# Tuning an antibody against toxin Y4kP

The target is the bacterial toxin Y4kP: MKLRWTKRALAEIDAIFAYVSTDSPTAAERLALLIETKVQSLLDHPNLGRPGRVDGTREFVVTGTPYILPYRVRNGRVEILAVLHASQQWPDQL

The starting binder is an antibody Fv: VH: EVQLVESGGGLVQPGKSLKLSCEASGFDLEDYAMHWVRQAPGRGLESVAYISLSSRFIKYADAVKGRFTVSRDNAKNLLFLQMNILKSEDTAMYYCARASGGLAYWGQGTMVTVSS VL: DIQMTQSPSSLPASLGDRVTINCQASQDILDELNWYQQKPGKAPKLLIYYVDNLDDGVPSRFSGSGSGRDSSFTISSLESEDIGSYYCQQGLDRPFTFGPGTKLEIK

Folding the sequences together gives this model.
Amino acid sequence: MKLRWTKRALAEIDAIFAYVSTDSPTAAERLALLIETKVQSLLDHPNLGRPGRVDGTREFVVTGTPYILPYRVRNGRVEILAVLHASQQWPDQL
Amino acid sequence: EVQLVESGGGLVQPGKSLKLSCEASGFDLEDYAMHWVRQAPGRGLESVAYISLSSRFIKYADAVKGRFTVSRDNAKNLLFLQMNILKSEDTAMYYCARASGGLAYWGQGTMVTVSS
Amino acid sequence: DIQMTQSPSSLPASLGDRVTINCQASQDILDELNWYQQKPGKAPKLLIYYVDNLDDGVPSRFSGSGSGRDSSFTISSLESEDIGSYYCQQGLDRPFTFGPGTKLEIK
């Protein structure tokens, strides 16, 4: 199983790290490591996330953060589609 | 099958250097963060070094900072630990490990003995 | 660094006993707590990841629970093959830190 980040997901993660780093570079580093760790676990356990709102996708909640990783598994790859804030993208459901 | 094989351990004198290698097979090293973990004889587990999948984040235990360097060659599926200025307290079995929710895959270890 | 403690350090038990090992972190580690078994002369083996998920091939007699700073590991009915050392490990910060270990022995 191979890992792929879409251009959107990369842009969103970079923006989040920049935003958090303004207040706390240490917090941004911890967030980056946490997200990386959770994403790696999907390579061996691709069903860890819940079924997604979009057909053919799943959603991985990053515990302890407001972020959710929509992803899909195809062609032997785990593709991270976005990095979304739970309260702004899905107003009532997680 | 996922395998990790460490090599390069041995008997060295204090102050000398040693380079450990870890050969990965059954997966692409580029997709995973990698860890070096050591265990002194009769002692517990101690993390030594961490390198993220992009090599963007590298972390060391305080006891080895400035002396050890972790690196990887993703094209060859090799992970390395360069150990400089070795001390007797560095004597341990050295493991490489791959994280997947925890450290799910470990090599057999390579023994490093630092003694005059 | 996040400090990890374990209790007890040594645990003599009889076959069939319910065995519990406790682990405490110096700060909140969320769900980033893993458990390992190590047999003499062998590499550690992951048993439980993210507090309560059994790794593949791990017998159902093993379980984990906990939250925040406190976690526990339970063997519901001890078997002779369970002899070894057990380590908890925090995965929130790098480098990872392990508990000092619990040596499980059959009486």

The site centres on a helical stretch of the toxin from Glu29 to Asp44, mixing charged, polar and hydrophobic side chains. Toxin Lys2 on a strand and His45, Leu48 and Thr63 in loops border it. Numbering is sequential along each chain shown, and residues without a heavy-chain or light-chain label belong to the toxin.

Every structure and binding outcome here is computed rather than measured. Each design is made from the current lead, initially the starting antibody, and compared with it.

## Heavy-chain p.Tyr50Arg

Does heavy-chain p.Tyr50Arg tend to improve or spoil binding?

It is predicted to spoil it, so the current lead stays. The CDR-H2 tyrosine lies against toxin Leu33 and hydrogen-bonds to Glu36. Arginine could in principle pair with that glutamate, but the model finds no reliable placement for this design. The ring's fit against the leucine may matter more than an added charge.

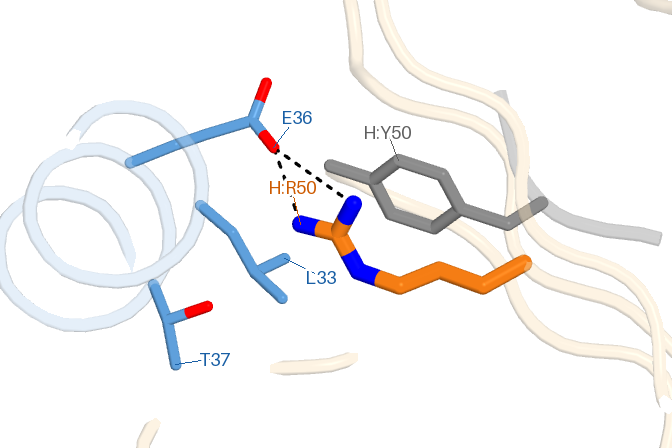
Heavy-chain p.Tyr50Arg, with the old side chain gray, the new one orange, and toxin Leu33, Glu36 and Thr37 blue. These views use one predicted model apiece and draw its polar contacts as dashes; the description keeps to bonds found in a majority of the models.

## Heavy-chain p.Ala33Asp/p.Gly102Ala, light-chain p.Leu92Phe

Does heavy-chain p.Ala33Asp/p.Gly102Ala with light-chain p.Leu92Phe strengthen, weaken or preserve binding?

It roughly preserves it, by the computed estimate, and is not carried forward. The CDR-H1 aspartate keeps alanine's backbone hydrogen bond to toxin Gln40 and adds packing and side-chain hydrogen bonding there, but approaches the similarly negative Glu36. The other mutated positions make no lasting contact before or after. Heavy-chain Tyr50 loses its bond to Glu36 and light-chain Leu30 leaves Gly64, so gains and losses may cancel.

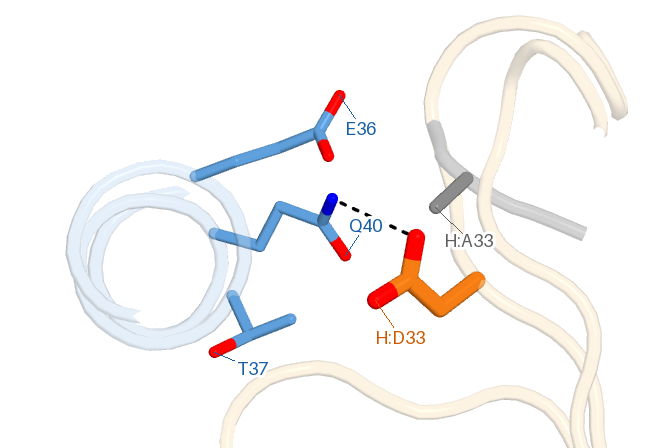
Heavy-chain p.Ala33Asp beside toxin Glu36, Thr37 and Gln40.

## Light-chain p.Tyr49Ala/p.Asp93Asn/p.Arg94Asp

Is it true that light-chain p.Tyr49Ala/p.Asp93Asn/p.Arg94Asp would impair recognition?

True; predicted recognition is severely impaired, and the design is dropped. In the current lead, the framework tyrosine rests on toxin His45, the CDR-L3 aspartate grazes Arg30, and the arginine lies against Leu33 and hydrogen-bonds to Thr37. The mutant cannot be placed with confidence. Shortening the tyrosine and arginine plausibly removes useful packing, though no mutation can be blamed individually.

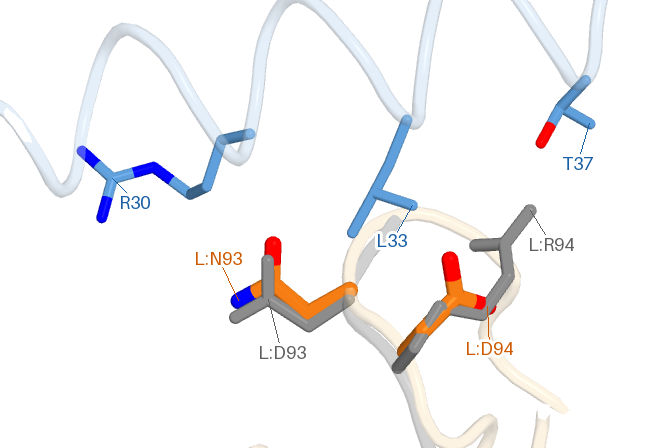
Light-chain p.Asp93Asn/p.Arg94Asp, overlaid on the earlier design's pose, with toxin Arg30, Leu33 and Thr37.

## Heavy-chain p.Leu53His, light-chain p.Leu92Phe/p.Arg94Gln

Is heavy-chain p.Leu53His with light-chain p.Leu92Phe/p.Arg94Gln likely to improve or spoil binding?

It is predicted to improve it, and this becomes the current lead. Where the CDR-H2 leucine presses against toxin Glu36 and Gln40, histidine both touches and hydrogen-bonds to Glu36. In CDR-L3, phenylalanine gains a backbone hydrogen bond to Lys38, while glutamine gives up arginine's hold on Leu33 and only brushes Thr37.

Elsewhere, heavy-chain Ser100 gains bonds to the toxin backbone, and heavy-chain Lys59 loses its salt bridge to Glu29. The credit belongs to the combination.

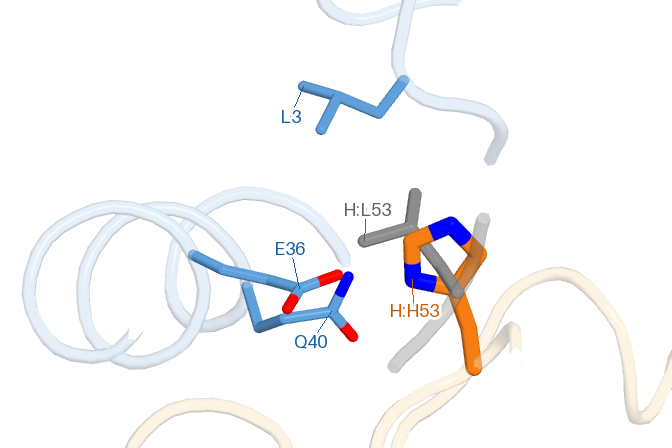
Heavy-chain p.Leu53His with toxin Leu3, Glu36 and Gln40.

## Heavy-chain p.Ala99Gly

What is the best estimate for heavy-chain p.Ala99Gly: stronger, weaker or unchanged binding?

Stronger, by this prediction, and the mutation is kept. This CDR-H3 position hardly meets the toxin, skimming Gln40 as alanine and Asp44 as glycine. Around it, heavy-chain Arg56 gains a salt bridge to Glu29 and heavy-chain Tyr50 settles against Thr37, while heavy-chain Arg98 loses its bridge to Asp44. Glycine's backbone freedom may let the loop sit more comfortably, but the contacts alone do not explain the gain.

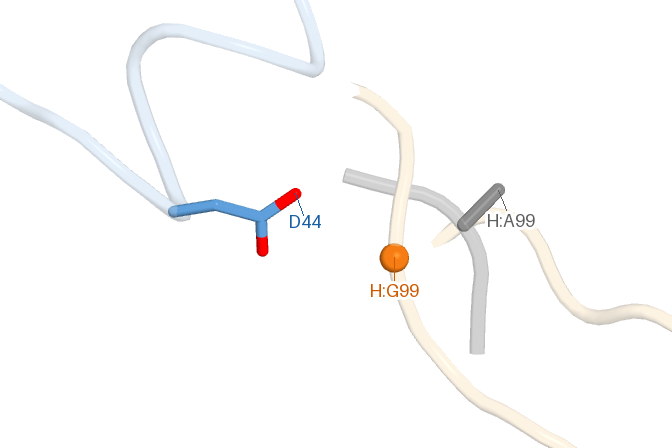
Heavy-chain p.Ala99Gly near toxin Asp44.

## Heavy-chain p.Ser100Asp, light-chain p.Tyr50Gly/p.Asp55Val

Would heavy-chain p.Ser100Asp with light-chain p.Tyr50Gly/p.Asp55Val impair recognition?

Yes; modelled recognition falls sharply, and the current lead stands. The CDR-H3 serine sits against toxin Gln40 and makes a backbone hydrogen bond with Asp44. In CDR-L2, the tyrosine bonds to Ser41 and covers Leu48, while the aspirate grazes His45. No dependable complex emerges after mutation. Placing an acid near Asp44 and removing an aromatic ring are both plausible causes.

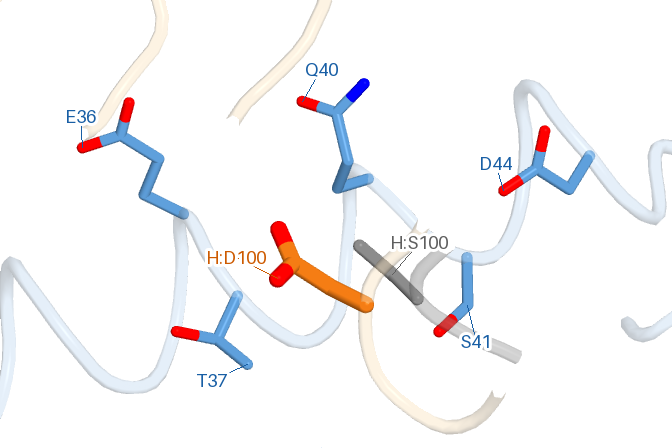
Heavy-chain p.Ser100Asp with toxin Glu36, Thr37, Gln40, Ser41 and Asp44.

## Heavy-chain p.Ala33Asp, light-chain p.Leu33Val

Does heavy-chain p.Ala33Asp with light-chain p.Leu33Val help or spoil binding?

It is predicted to help, and both mutations join the current lead. The aspartate retains the backbone bond to toxin Gln40 and adds packing there, despite the nearby negative Glu36. The CDR-L1 position has no stable contact as leucine or valine. Heavy-chain Arg98 regains its bridge to Asp44, and heavy-chain Ser52 meets Glu36. Since the same aspartate appears in an earlier, neutral design, the benefit may depend on its surroundings or come indirectly from the valine.

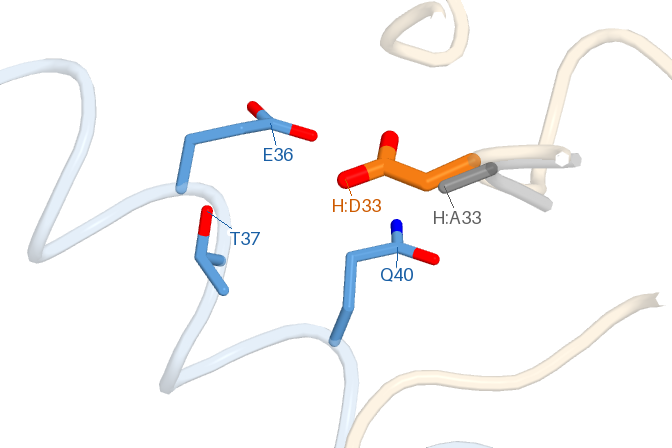
Heavy-chain p.Ala33Asp among toxin Glu36, Thr37 and Gln40.

## Heavy-chain p.Ser52Thr/p.Ser100Phe

Would heavy-chain p.Ser52Thr/p.Ser100Phe strengthen, weaken or preserve binding?

It is expected to roughly preserve it, and neither mutation is kept. In CDR-H2, threonine loosens serine's contact with toxin Glu36. In CDR-H3, phenylalanine forfeits a hydrogen bond to the Thr37 backbone but spreads across Thr37, Lys38 and Gln40. Broader packing may offset the losses.

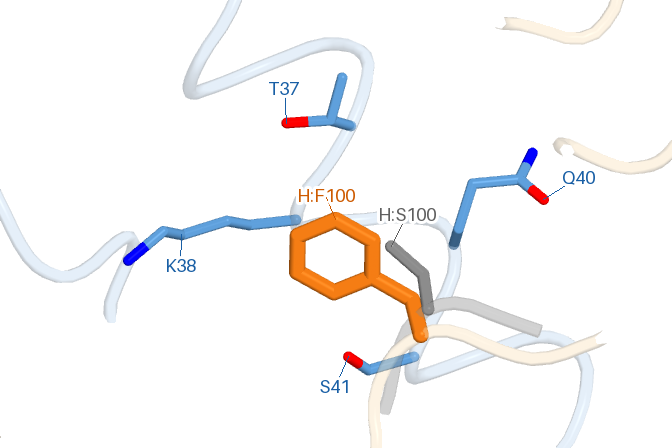
Heavy-chain p.Ser100Phe with toxin Thr37, Lys38, Gln40 and Ser41.

## Light-chain p.Asp31Asn/p.Gln94Arg

Is it true that light-chain p.Asp31Asn/p.Gln94Arg would impair recognition?

Not true; predicted recognition improves, making this the current lead. The CDR-L1 position has no persistent contact either way. The restored CDR-L3 arginine lies against toxin Thr37, as glutamine does, though near the similarly positive Lys38. The gain may instead arise through neighbours: light-chain Gly91 forms a backbone hydrogen bond to Lys38, and light-chain Phe92 reaches Thr63. Neither mutation is tested separately.

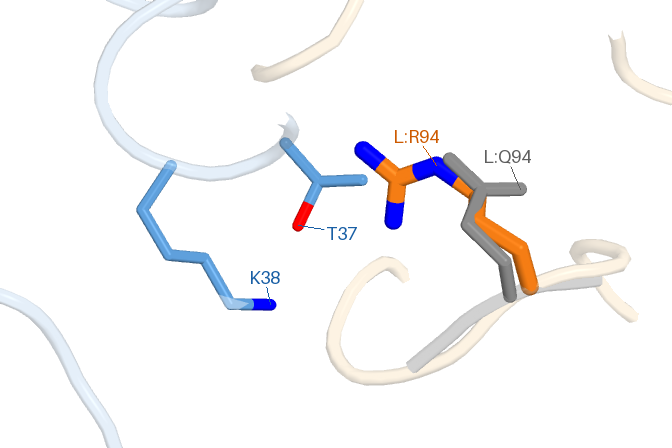
Light-chain p.Gln94Arg beside toxin Thr37 and Lys38.

## Light-chain p.Arg94Lys

Does light-chain p.Arg94Lys tend to improve or spoil binding?

It is predicted to spoil it, so arginine stays. Lysine keeps the charge but makes only glancing contact with toxin Thr37. Across the interface, heavy-chain Asp33 loses its backbone bond to Gln40. This suggests that arginine's reach and flat guanidinium group offer something that charge alone does not.

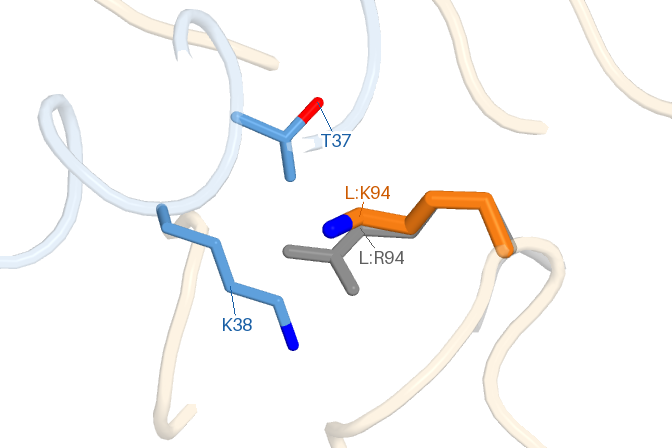
Light-chain p.Arg94Lys beside toxin Thr37 and Lys38.

## Light-chain p.Tyr49Leu/p.Tyr50Phe

Does light-chain p.Tyr49Leu/p.Tyr50Phe strengthen, weaken or preserve binding?

It weakens it, by the computed estimate, and is set aside. Like the tyrosines they replace, leucine meets toxin His45 and Leu48, and phenylalanine meets Leu48, so local contacts do not explain the decline. Heavy-chain Asp33 loses its hold on Gln40, suggesting that reshaping this edge shifts the fit elsewhere.

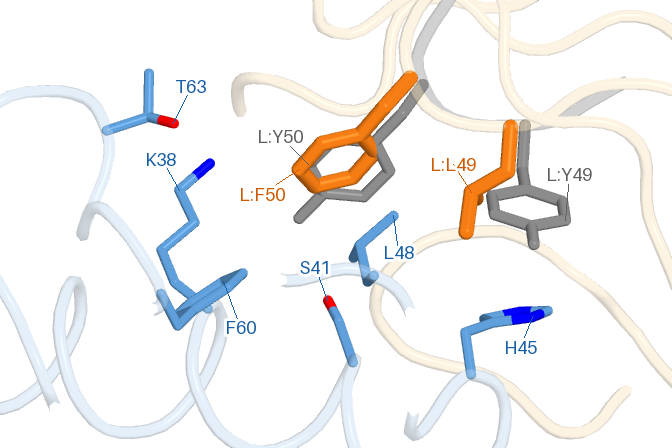
Light-chain p.Tyr49Leu/p.Tyr50Phe with toxin residues including Ser41, His45 and Leu48.

## Heavy-chain p.Asp31Leu/p.Phe57Leu/p.Ser100Arg

Would heavy-chain p.Asp31Leu/p.Phe57Leu/p.Ser100Arg impair recognition?

Yes; the predicted loss is large, and the current lead remains. The CDR-H1 aspartate forms a salt bridge with toxin Lys2, the CDR-H2 phenylalanine spans Glu29, Ala32, Leu33 and Glu36, and the serine bonds to the Thr37 backbone. The mutant's position on the toxin is uncertain. Leucine supplies neither a charge nor a broad ring, and arginine may crowd the helix, so any of these mutations could contribute.

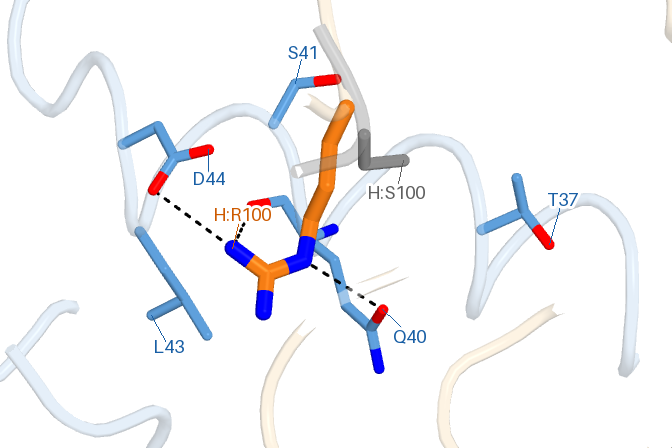
Heavy-chain p.Ser100Arg with toxin Thr37, Gln40, Ser41, Leu43 and Asp44.

## Heavy-chain p.Ser52Arg, light-chain p.Leu30Asn

Is heavy-chain p.Ser52Arg with light-chain p.Leu30Asn likely to improve or spoil binding?

It is predicted to spoil it badly, and both are discarded. Where serine simply touches toxin Glu36, arginine adds a salt bridge to it, packing against Leu33 and a hydrogen bond to Thr37. The CDR-L1 asparagine retains leucine's contact with Thr63. However, heavy-chain Asp33 parts from Gln40. The bulky arginine may displace it, or the polar asparagine may pack less favourably. New contacts at a mutated residue do not guarantee a better interface.

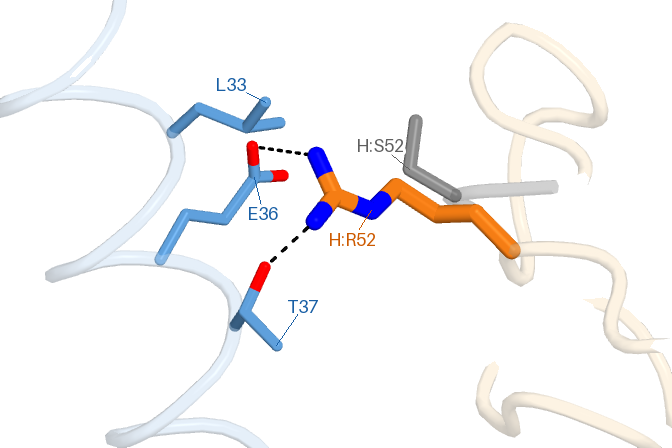
Heavy-chain p.Ser52Arg with toxin Leu33, Glu36 and Thr37.

## Heavy-chain p.His53Asp

What is the best estimate for heavy-chain p.His53Asp: stronger, weaker or unchanged binding?

About unchanged, by this prediction, and histidine stays. Aspartate trades the hydrogen bond to toxin Glu36 for a like charge beside it, while heavy-chain Asp33 gains contact with that glutamate. The bond therefore seems dispensable, and water may screen the repulsion.

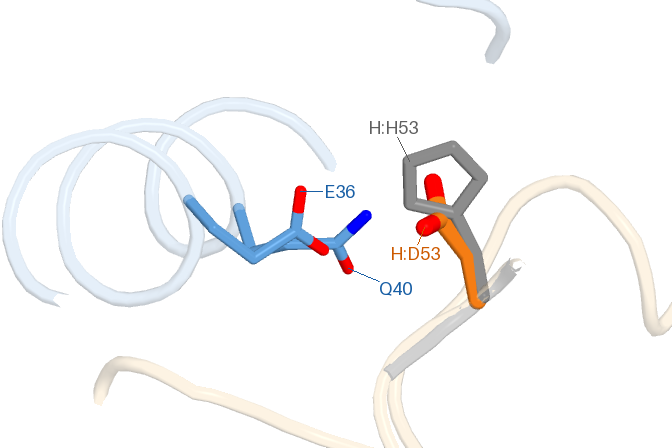
Heavy-chain p.His53Asp near toxin Glu36 and Gln40.

## Light-chain p.Tyr49Phe

Is it true that light-chain p.Tyr49Phe would impair recognition?

Not true; predicted recognition holds about steady, and the current lead is retained. Either ring rests against toxin His45 and Leu48, so the hydroxyl appears to add little.

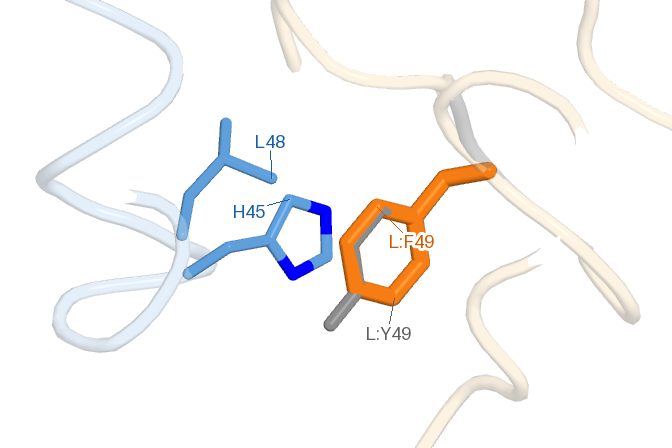
Light-chain p.Tyr49Phe with toxin His45 and Leu48.

## The best design and what the predictions favor

The best design combines heavy-chain p.Ala33Asp/p.Leu53His/p.Ala99Gly with light-chain p.Asp31Asn/p.Leu33Val/p.Leu92Phe. It is predicted to bind far better than the starting antibody, with a confidently modelled interface.

Its sequence is: VH: EVQLVESGGGLVQPGKSLKLSCEASGFDLEDYDMHWVRQAPGRGLESVAYISHSSRFIKYADAVKGRFTVSRDNAKNLLFLQMNILKSEDTAMYYCARGSGGLAYWGQGTMVTVSS VL: DIQMTQSPSSLPASLGDRVTINCQASQDILNEVNWYQQKPGKAPKLLIYYVDNLDDGVPSRFSGSGSGRDSSFTISSLESEDIGSYYCQQGFDRPFTFGPGTKLEIK

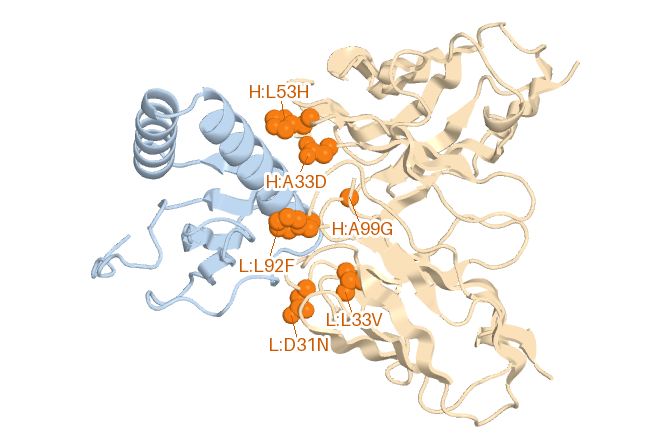
The whole final complex, with the toxin pale blue, the antibody pale orange and side chains that differ from the start as orange spheres.

Along the toxin helix, the predictions favor aromatic packing from heavy-chain Tyr50 and Phe57, supported by small residues at heavy-chain Ser52 and Gly99. Heavy-chain Asp33 holds toxin Gln40 through a backbone bond that several poorer designs lose. Light-chain Arg94 suits toxin Thr37 better than lysine does. The toxin loops are covered by rings, with light-chain Tyr49 and Tyr50 around His45 and Leu48, and light-chain Phe92 over Thr63 and Gly64.

Complementary charges surround this core. Heavy-chain Asp28 and Asp31 pair with toxin Lys2, heavy-chain Arg56 with Glu29, heavy-chain Arg98 with Asp44, light-chain Glu32 with Lys38, and light-chain Asp93 with Arg30.

The predictions tolerate aspartate at heavy-chain position 53 and phenylalanine at light-chain position 49 or, in the combination tried, heavy-chain position 100. They argue against arginine at heavy-chain position 50. On the less direct evidence of combined mutations, they also discourage arginine at heavy-chain position 52, either charge at heavy-chain position 100, and stripping aromatic rings from the interface.